# Design review: a nanobody against a Bacillaceae lipoyl-binding domain-containing protein

Target sequence: MIETIVKSSQSPYYEISREDQMILSPFEGTVSEILMKEKAYFYEWEPILTIRTLAGEIKDVSVPFSGSVVQLLVKAGDKIAINTRLASLQDDLLVTGCD

Starting nanobody, numbered sequentially along the chain: EVQLVESGGGVVQPGGSLRLSCAASGFTFRIATMYWYRQAAGIERELIASILARDITDYVKSVKGRFTISRDNSENTMYLQMNSLRAEDTGLYYCAKGEPAVSVGGKAYGGPPNYWGQGTLVTVSS

Folding the sequences together gives this model.
């Protein structure tokens, strides 16, 4: 009711939001360690988390771009499967080398 | 909104060449995983080539050495150069994208296709 009376001024633009980049696990296993916090900046190839594979090896998980962590979707100890969503990242459009 | 628009299909004689294009919009092109698939009549779509961030490419055996995947990040356009075409290459060619590659233990893996173009028809007439 109050919203009908005091209508929020309509923003004339709905900013083109930067899309988040969803990263998916290519392997089945268990999350071993989360190395980055939400809002943390990461460099290209910098490890974001580690997984323990079914063979028991610990492997770094990274991406081929720089940016910031938007949301962590897993935590240490979580079991993961192929295509489990691991994190939502925002790429750094301005800092990708000579592109 | 993600859009993928293929072009460049047509009719060509065996041994000929075609270059396909995929114009992309609505996502960060340079870091996306991009694919070419093809579909002959009555057959499931088959992956033929992939290109990941940093232009890491891969091909199925049947096209390796004849087809080249590439992209121009400044134009948001992916290409498939097809040489030495054969009748078996006839089909509908699709551009697809997936989430950016994830590196695990130093190897990069592209995300599965999540958006598709409408396809461009290639006919190799014997």
């Amino acid at each position: 009711m109050i919203e009908t009376i005091v209508k929020s001024s309509q923003s004339p633009y709905y900013e083109i939001s930067r899309e988040d980049q969803m990263i998916l696990s290519p392997f089945e296993g268990t999350v071993s360690e989360i190395l980055m916090k939400e809002k943390a900046y990461f460099y290209e190839w910098e490890p974001i988390l580690t997984i323990r594979t079914l063979a028991g090896e610990i492997k770094d998980v990274s991406v081929p771009f720089s940016g910031s962590v938007v949301q962590l979707l897993v935590k240490a100890g979580d079991k993961i499967a192929i295509n489990t969503r691991l994190a939502s990242l925002q790429d750094d459009l301005l800092v990708t080398g000579c592109d | 909104e993600v859009q993928l628009v293929e072009s460049g299909g047509g009719v060509v004689q065996p041994g000929g060449s075609l270059r396909l294009s995929c114009a992309a919009s609505g996502f960060t092109f340079r870091i996306a995983t991009m694919y070419w698939y093809r579909q002959a009549a009555g057959i499931e779509r088959e992956l033929i080539a992939s290109i990941l961030a940093r232009d890491i490419t891969d091909y199925v055996k049947s096209v390796k050495g004849r087809f080249t995947i590439s992209r121009d990040n400044s134009e948001n356009t992916m290409y498939l150069q097809m040489n030495s075409l054969r009748a078996e290459d006839t089909g509908l060619y699709y551009c697809a994208k997936g989430e950016p590659a994830v590196s695990v233990g130093g190897k990069a893996y592209g995300g599965p296709p999540n958006y598709w173009g409408q396809g461009t028809l290639v006919t190799v007439s014997s």

All structures and outcomes here are computed, so each verdict reflects a prediction about the interface rather than a measured affinity.

## G105->N

Binder G105, in CDR3, makes a backbone-to-backbone hydrogen bond with target D60. With asparagine here, the variant is a poorer predicted binder, and the starting design remains the running best. N105 keeps that bond, adds another to the D60 backbone and rests against target K59, but the pose shifts. The site may suit glycine's flexibility better than extra contacts.

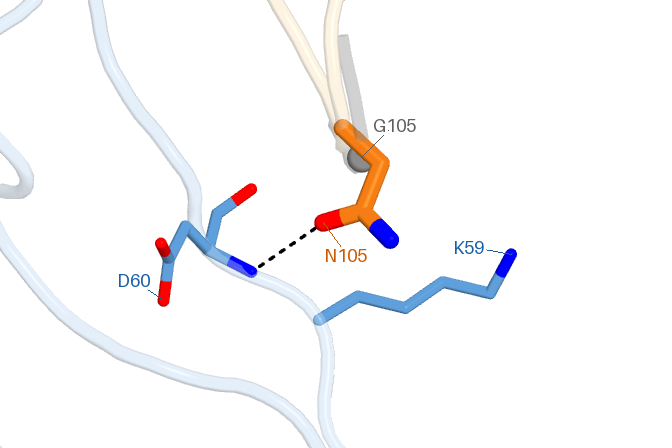
G105->N beside target K59 and D60, with the old side chain in gray, the new one in orange and target residues in blue. Each close-up shows one of several predicted models, with close polar atoms joined by dashes; the text goes by what most predictions agree on, which may be fewer bonds.

## V102->Y

CDR3 residue V102 sits against target I23. Tyrosine underperforms badly in silico and is dropped. No reliable pose emerges, so its contacts are unknown; a plausible reading is that the ring is too large for the space valine fills.

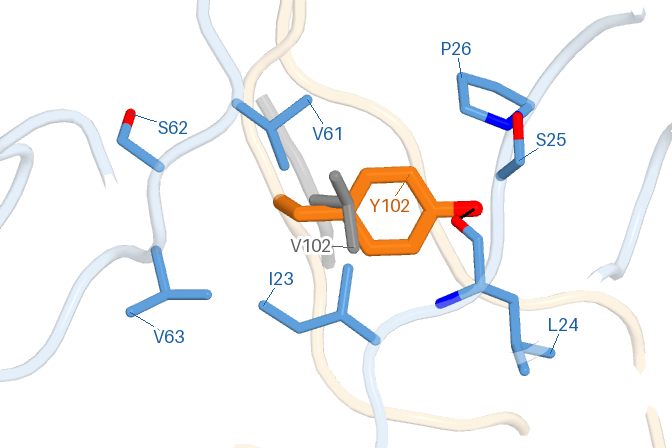
V102->Y near target I23 to P26 and V61 to V63.

## E99->F

Binder E99, also in CDR3, leans on target M22. The modelled interaction gets stronger with phenylalanine, and this variant becomes the running best. F99 touches target E19, M22 and L24. The pose adjusts, bringing binder F27 and T28 onto target D20 while binder I31 leaves target Q21. An aromatic ring probably suits the nonpolar M22 and L24 better than a carboxylate does, especially beside acidic E19.

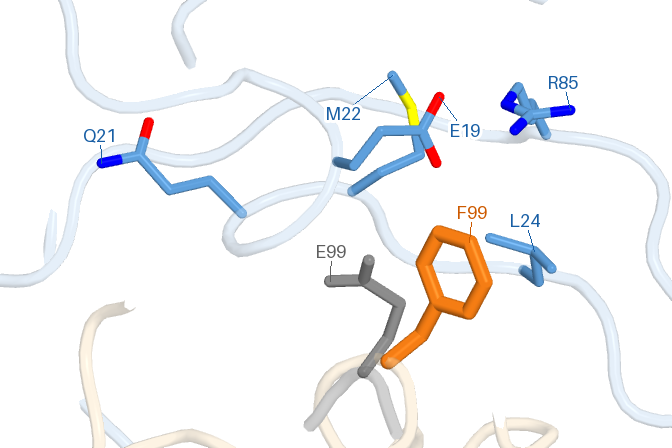
E99->F with target E19, Q21, M22, L24 and R85.

## R54->G and A108->V

In CDR2, R54 forms salt bridges with target E44 and D99 and contacts target P64, including a hydrogen bond to its backbone. In CDR3, A108 only grazes target W45. The predicted effect of the pair is positive, and both substitutions join the running best.

G54 retains just a faint contact with P64, while V108 settles against W45. Binder I31 regains target Q21, and binder V104 reaches target I51. Better cover of the tryptophan may outweigh the lost salt bridges, but neither substitution can be credited alone.

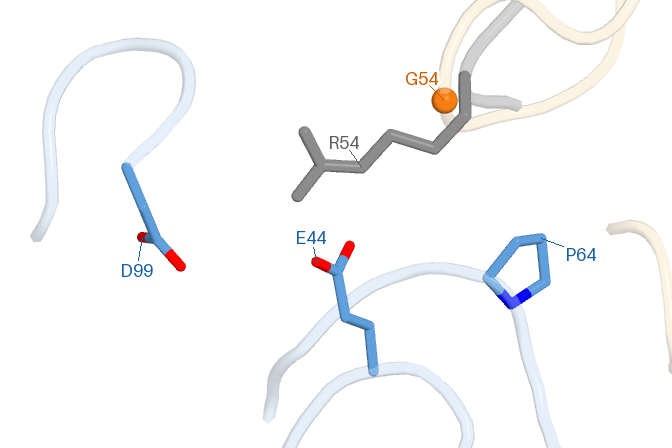
R54->G with target E44, P64 and D99.

## D55->G

Binder D55, in CDR2, has no persistent contact with the target. Glycine leaves the modelled interaction about the same and is not carried forward. G55 makes no lasting contact either, which suggests that this side chain matters little to the interface.

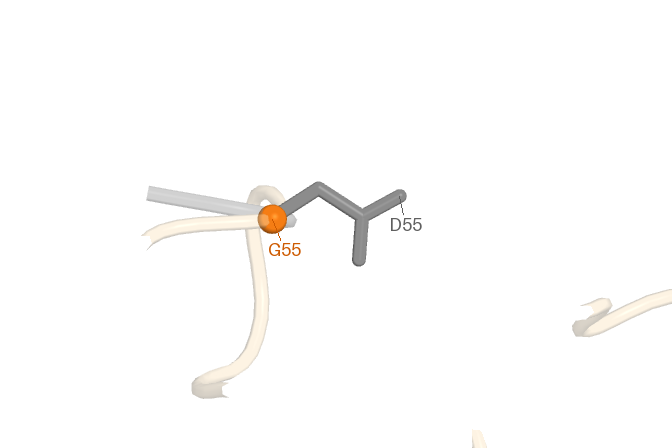
D55->G, with no target residue close enough to be drawn.

## T28->S

CDR1 residue T28 hydrogen-bonds to target D20 through its backbone, also bonds to target Q21, and touches target D91. The predicted effect of serine is neutral, so the running best keeps threonine. In a shifted pose, S28 holds only the bond to Q21, suggesting that the other contacts are dispensable.

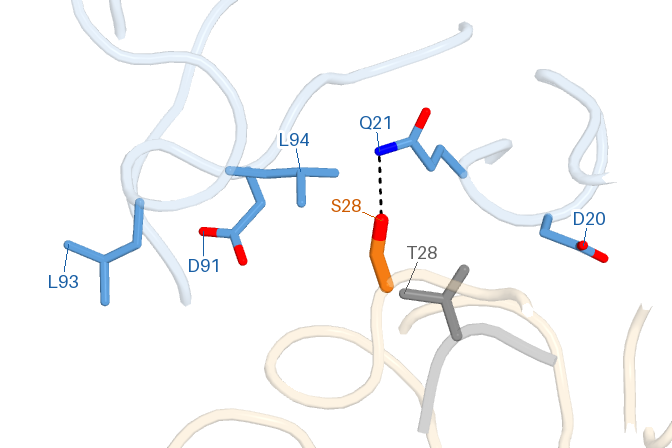
T28->S near target D20, Q21 and D91.

## I31->L

Binder I31, in CDR1, lies against target Q21, F65 and D91. The leucine variant is a poorer predicted binder and is set aside. L31 touches the same residues, so the contacts do not explain the loss; isoleucine's branching may simply fit better.

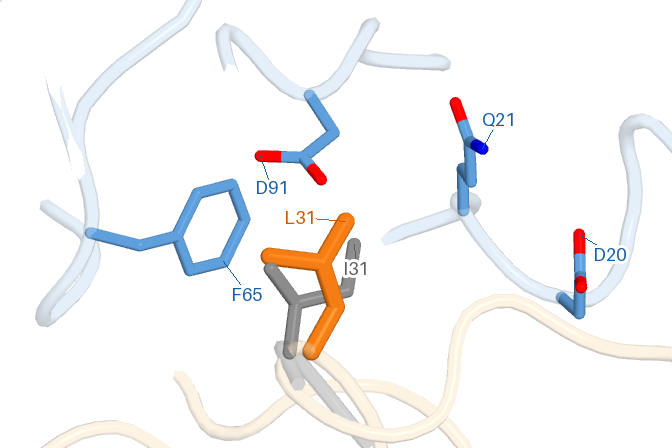
I31->L with target D20, Q21, F65 and D91.

## S103->Y and Y109->N

In CDR3, S103 touches target W45 and pairs its backbone with that of target S62, while Y109 covers target P26 and F27. With both replaced, the modelled interaction gets much weaker, and neither substitution is kept.

Y103 retains serine's contacts and adds target P64. N109 still meets P26 and hydrogen-bonds to target N83 and the backbone of L24 and S25, but leaves F27. The pose moves, and binder I56 comes off W45, among other changes. Added bulk at 103, lost nonpolar surface at 109, or both could be responsible.

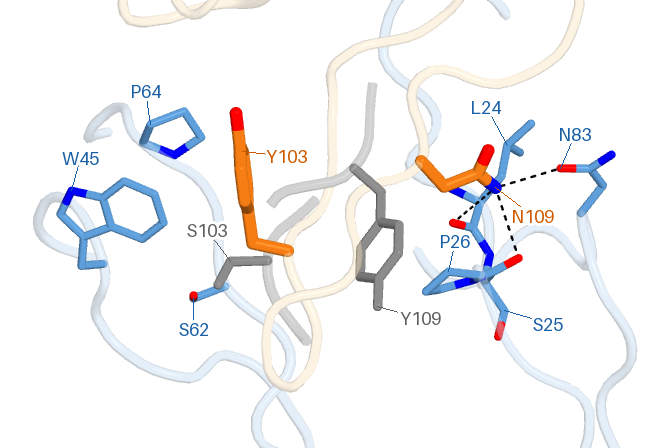
S103->Y and Y109->N among target residues including P26, W45, S62, P64 and N83.

## A101->V

CDR3 residue A101 rests on target P64. Valine underperforms in silico, so alanine stays. V101 still meets P64, but contacts elsewhere rearrange: binder R30 loses its salt bridge to target D91, binder T28 gains a hydrogen bond there, and binder F27 leaves target D20. The larger side chain may nudge CDR1 out of position.

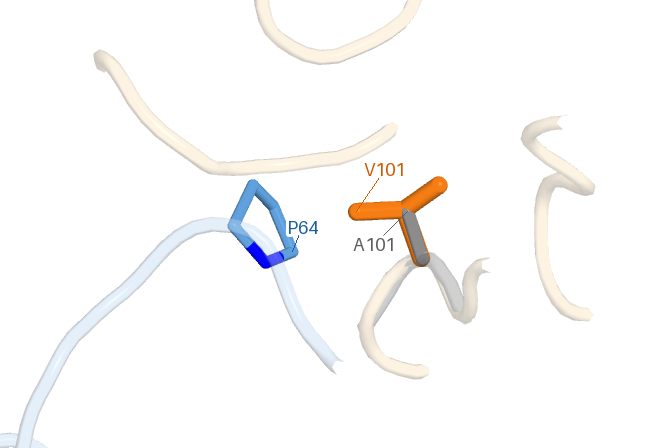
A101->V beside target P64.

## F99->K

Binder F99 lies across target E19, M22 and L24. The predicted effect of lysine is strongly negative, and the running best is unchanged. K99 reaches the same residues and even forms a salt bridge with E19, while binder T28 and I31 lose their contacts with target D91 and Q21, respectively. Since phenylalanine does better than either glutamate or lysine, this patch appears to reward hydrophobic cover over charge of either sign.

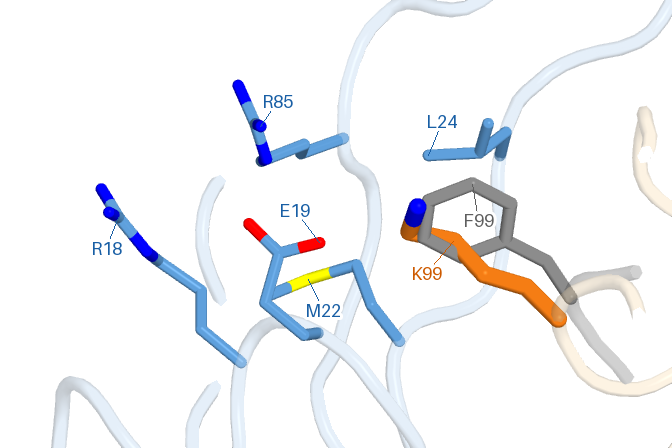
F99->K with target R18, E19, M22, L24 and R85.

## P100->V

In CDR3, P100 contacts target D20, Q21 and F65. Valine gives a poorer predicted binder and is not retained. V100 trades D20 for target M22 and I23 and gains a backbone hydrogen bond with M22, while CDR1 loses some packing. Proline's rigid ring may hold the loop in a shape worth more than these additions.

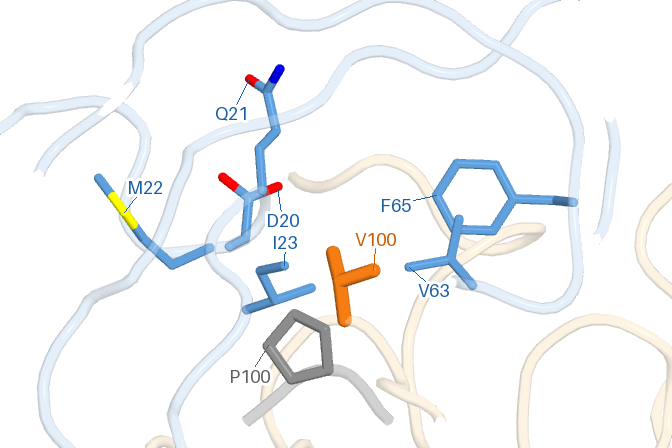
P100->V near target D20 to I23, V63 and F65.

## G105->N with G54, F99 and V108 in place

In the running best, binder G105 still bonds to the backbone of target D60. The modelled interaction gets weaker with asparagine in this setting too, and glycine stays. N105 again adds contact with target K59 and a further bond to D60, but neighbouring binder V104 loses target I51. The repeated result suggests a cost intrinsic to the position.

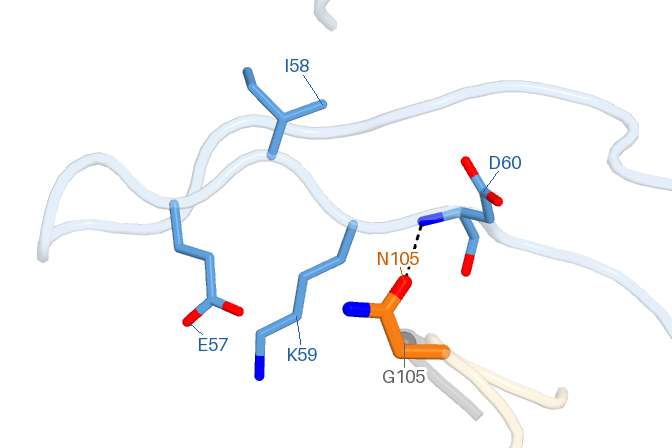
G105->N alongside target E57 to D60.

## K97->Y and F99->K

At the start of CDR3, K97 just brushes target D20, and F99 covers target E19, M22 and L24. The double variant is a far poorer predicted binder and is discarded. It yields no dependable pose from which to read contacts. F99->K was very costly alone and could account for the result; K97->Y does not rescue it, and its own effect is unknown.

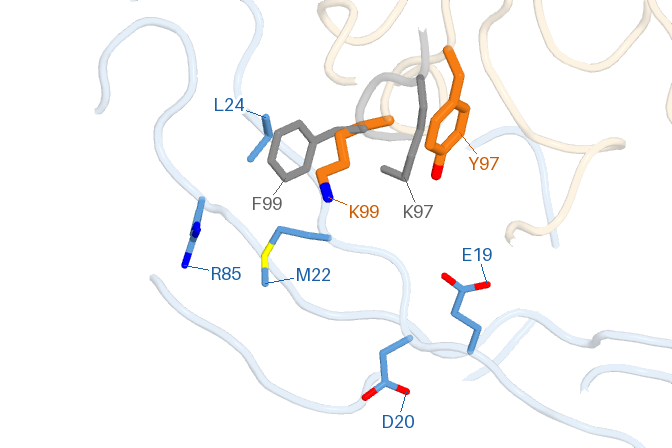
K97->Y and F99->K with target E19, D20, M22, L24 and R85.

## F27->W and Y109->V

Binder F27, in CDR1, touches target D20, and binder Y109 lies on target P26 and F27. This variant performs about the same in silico, and the running best stands. W27 makes only marginal contact with D20, while V109 keeps P26 but lets go of target F27. Unless the two effects cancel, a smaller nonpolar residue seems adequate at 109.

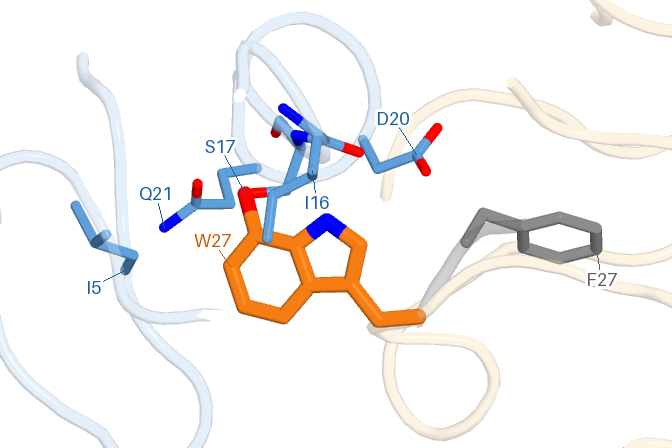
Binder F27->W near target I5, I16, S17, D20 and Q21.

## G105->L

Leucine replaces binder G105, the backbone partner of target D60. The modelled interaction gets much weaker, and the substitution is rejected. L105 touches target K59, but the bond to D60 disappears, and binder V102 and V104 lose target P26 and I51, respectively. Together with the asparagine variants, this suggests that the loop needs glycine's small size or backbone freedom to seat itself.

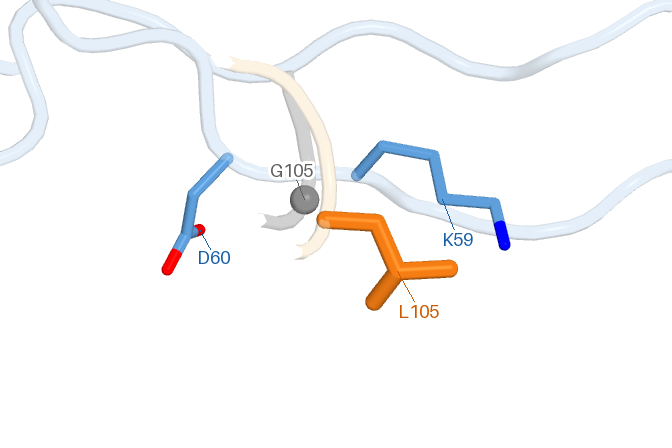
G105->L beside target K59 and D60.

## V102->F and Y109->S

In the running best, binder V102 contacts target P26, and binder Y109 contacts target P26 and F27. The predicted effect of replacing both is strongly negative, so neither substitution is adopted. The complex cannot be modelled with confidence. The result echoes V102->Y and hints that aromatic rings do not fit at 102, although serine at 109 may contribute.

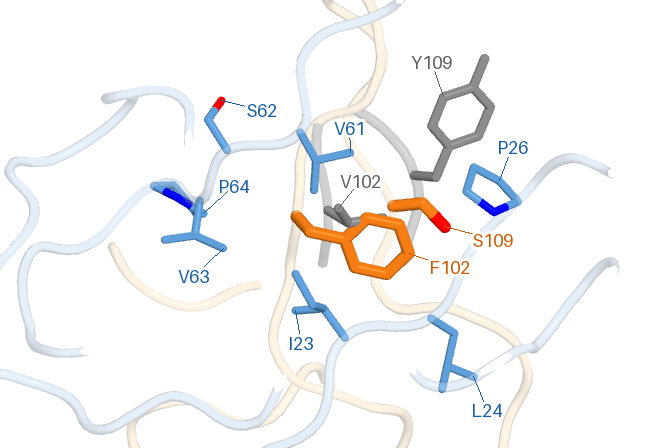
V102->F and Y109->S near target I23, L24, P26 and V61 to P64.

## S103->Y

Binder S103, which touches target W45 and bonds to the backbone of target S62, now changes alone. The variant underperforms in silico, and serine stays. Y103 keeps the bond and spreads over target W45 and S62 to P64, but binder I56 and V108 lose W45, and binder P100 loses target F65. The ring probably crowds out its neighbours. The loss is smaller than with Y109->N included, implying that asparagine added a cost in that pair.

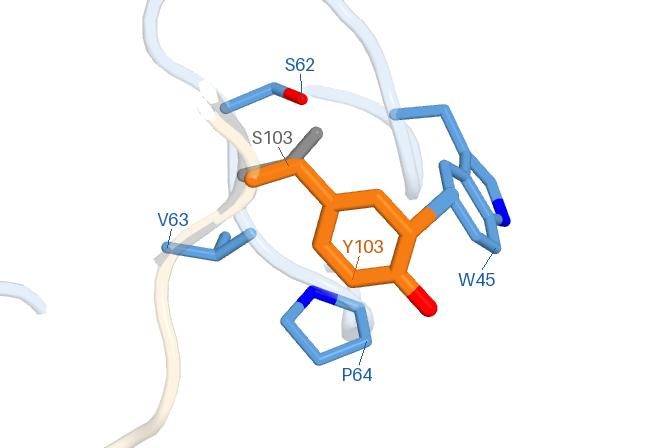
S103->Y with target W45, S62, V63 and P64.

## K107->E

CDR3 residue K107 makes no stable contact with the target. The glutamate variant outperforms the running best in silico and takes its place. E107 has no steady partner either, and binder I31 loses target Q21, so direct contacts do not explain the gain. Because the target is acidic overall, more favorable long-range electrostatics is one possibility.

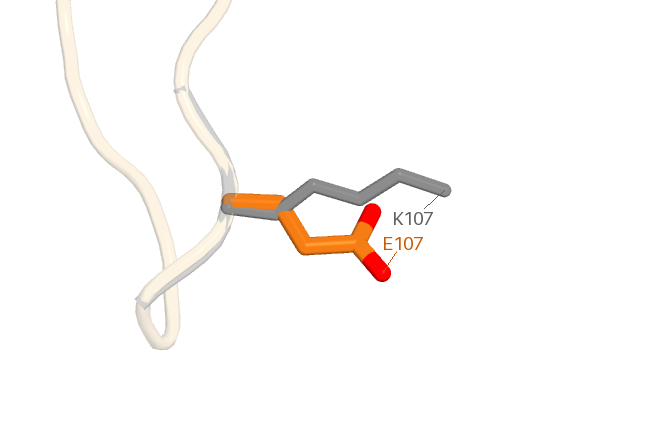
K107->E, with no target residue near enough to be shown.

## V104->I

Binder V104, in CDR3, nestles among target P26, F27, I51 and K59. Isoleucine makes a comparable predicted binder and is not carried forward. I104 keeps those contacts and extends to target V61, so the site appears to tolerate a slightly larger side chain without rewarding it.

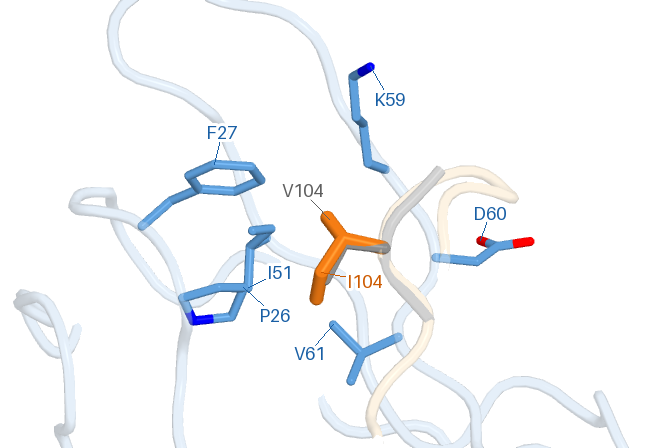
V104->I among target P26, F27, I51 and K59 to V61.

## The design with R54->G, E99->F, K107->E and A108->V

The best design overall carries these four substitutions. It is a far better predicted binder than the starting nanobody, and its interface is modelled with confidence.

Final sequence: EVQLVESGGGVVQPGGSLRLSCAASGFTFRIATMYWYRQAAGIERELIASILAGDITDYVKSVKGRFTISRDNSENTMYLQMNSLRAEDTGLYYCAKGFPAVSVGGEVYGGPPNYWGQGTLVTVSS

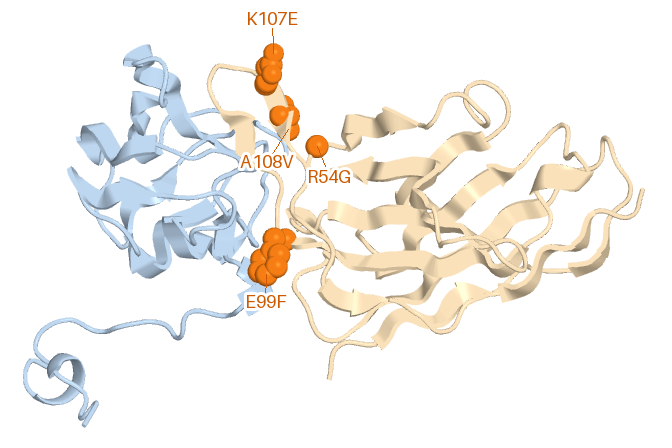
The whole final complex, with the target in pale blue, the binder in pale orange and the side chains that differ from the start as orange spheres.

## What this target wants from a binder

The predictions favor an interface carried by a largely nonpolar CDR3, anchored by backbone hydrogen bonds from binder S103 to target S62 and from binder G105 to target D60. At binder position 99 they prefer phenylalanine, covering target M22 and L24, to either charged residue tried. Along the loop they favor compact side chains: proline at 100, alanine at 101, valine at 102, serine at 103, valine or isoleucine at 104, and glycine at 105.

Around this core, binder I56 and V108 cover target W45, although V108 is supported only in combination with G54. Binder position 109 seems to suit a residue with nonpolar surface to lay on target P26, on evidence from paired substitutions alone. In CDR1, isoleucine is preferred to leucine at 31, against target F65, and R30 pairs with target D91. Glutamate is favored over lysine at binder position 107 despite having no steady contact.

The predictions argue against charge at 99, aromatic bulk at 102 or 103, and larger residues at 101 or 105. Extra contacts alone are a poor guide: several variants gain a hydrogen bond or salt bridge at the substituted position and still weaken the modelled interaction.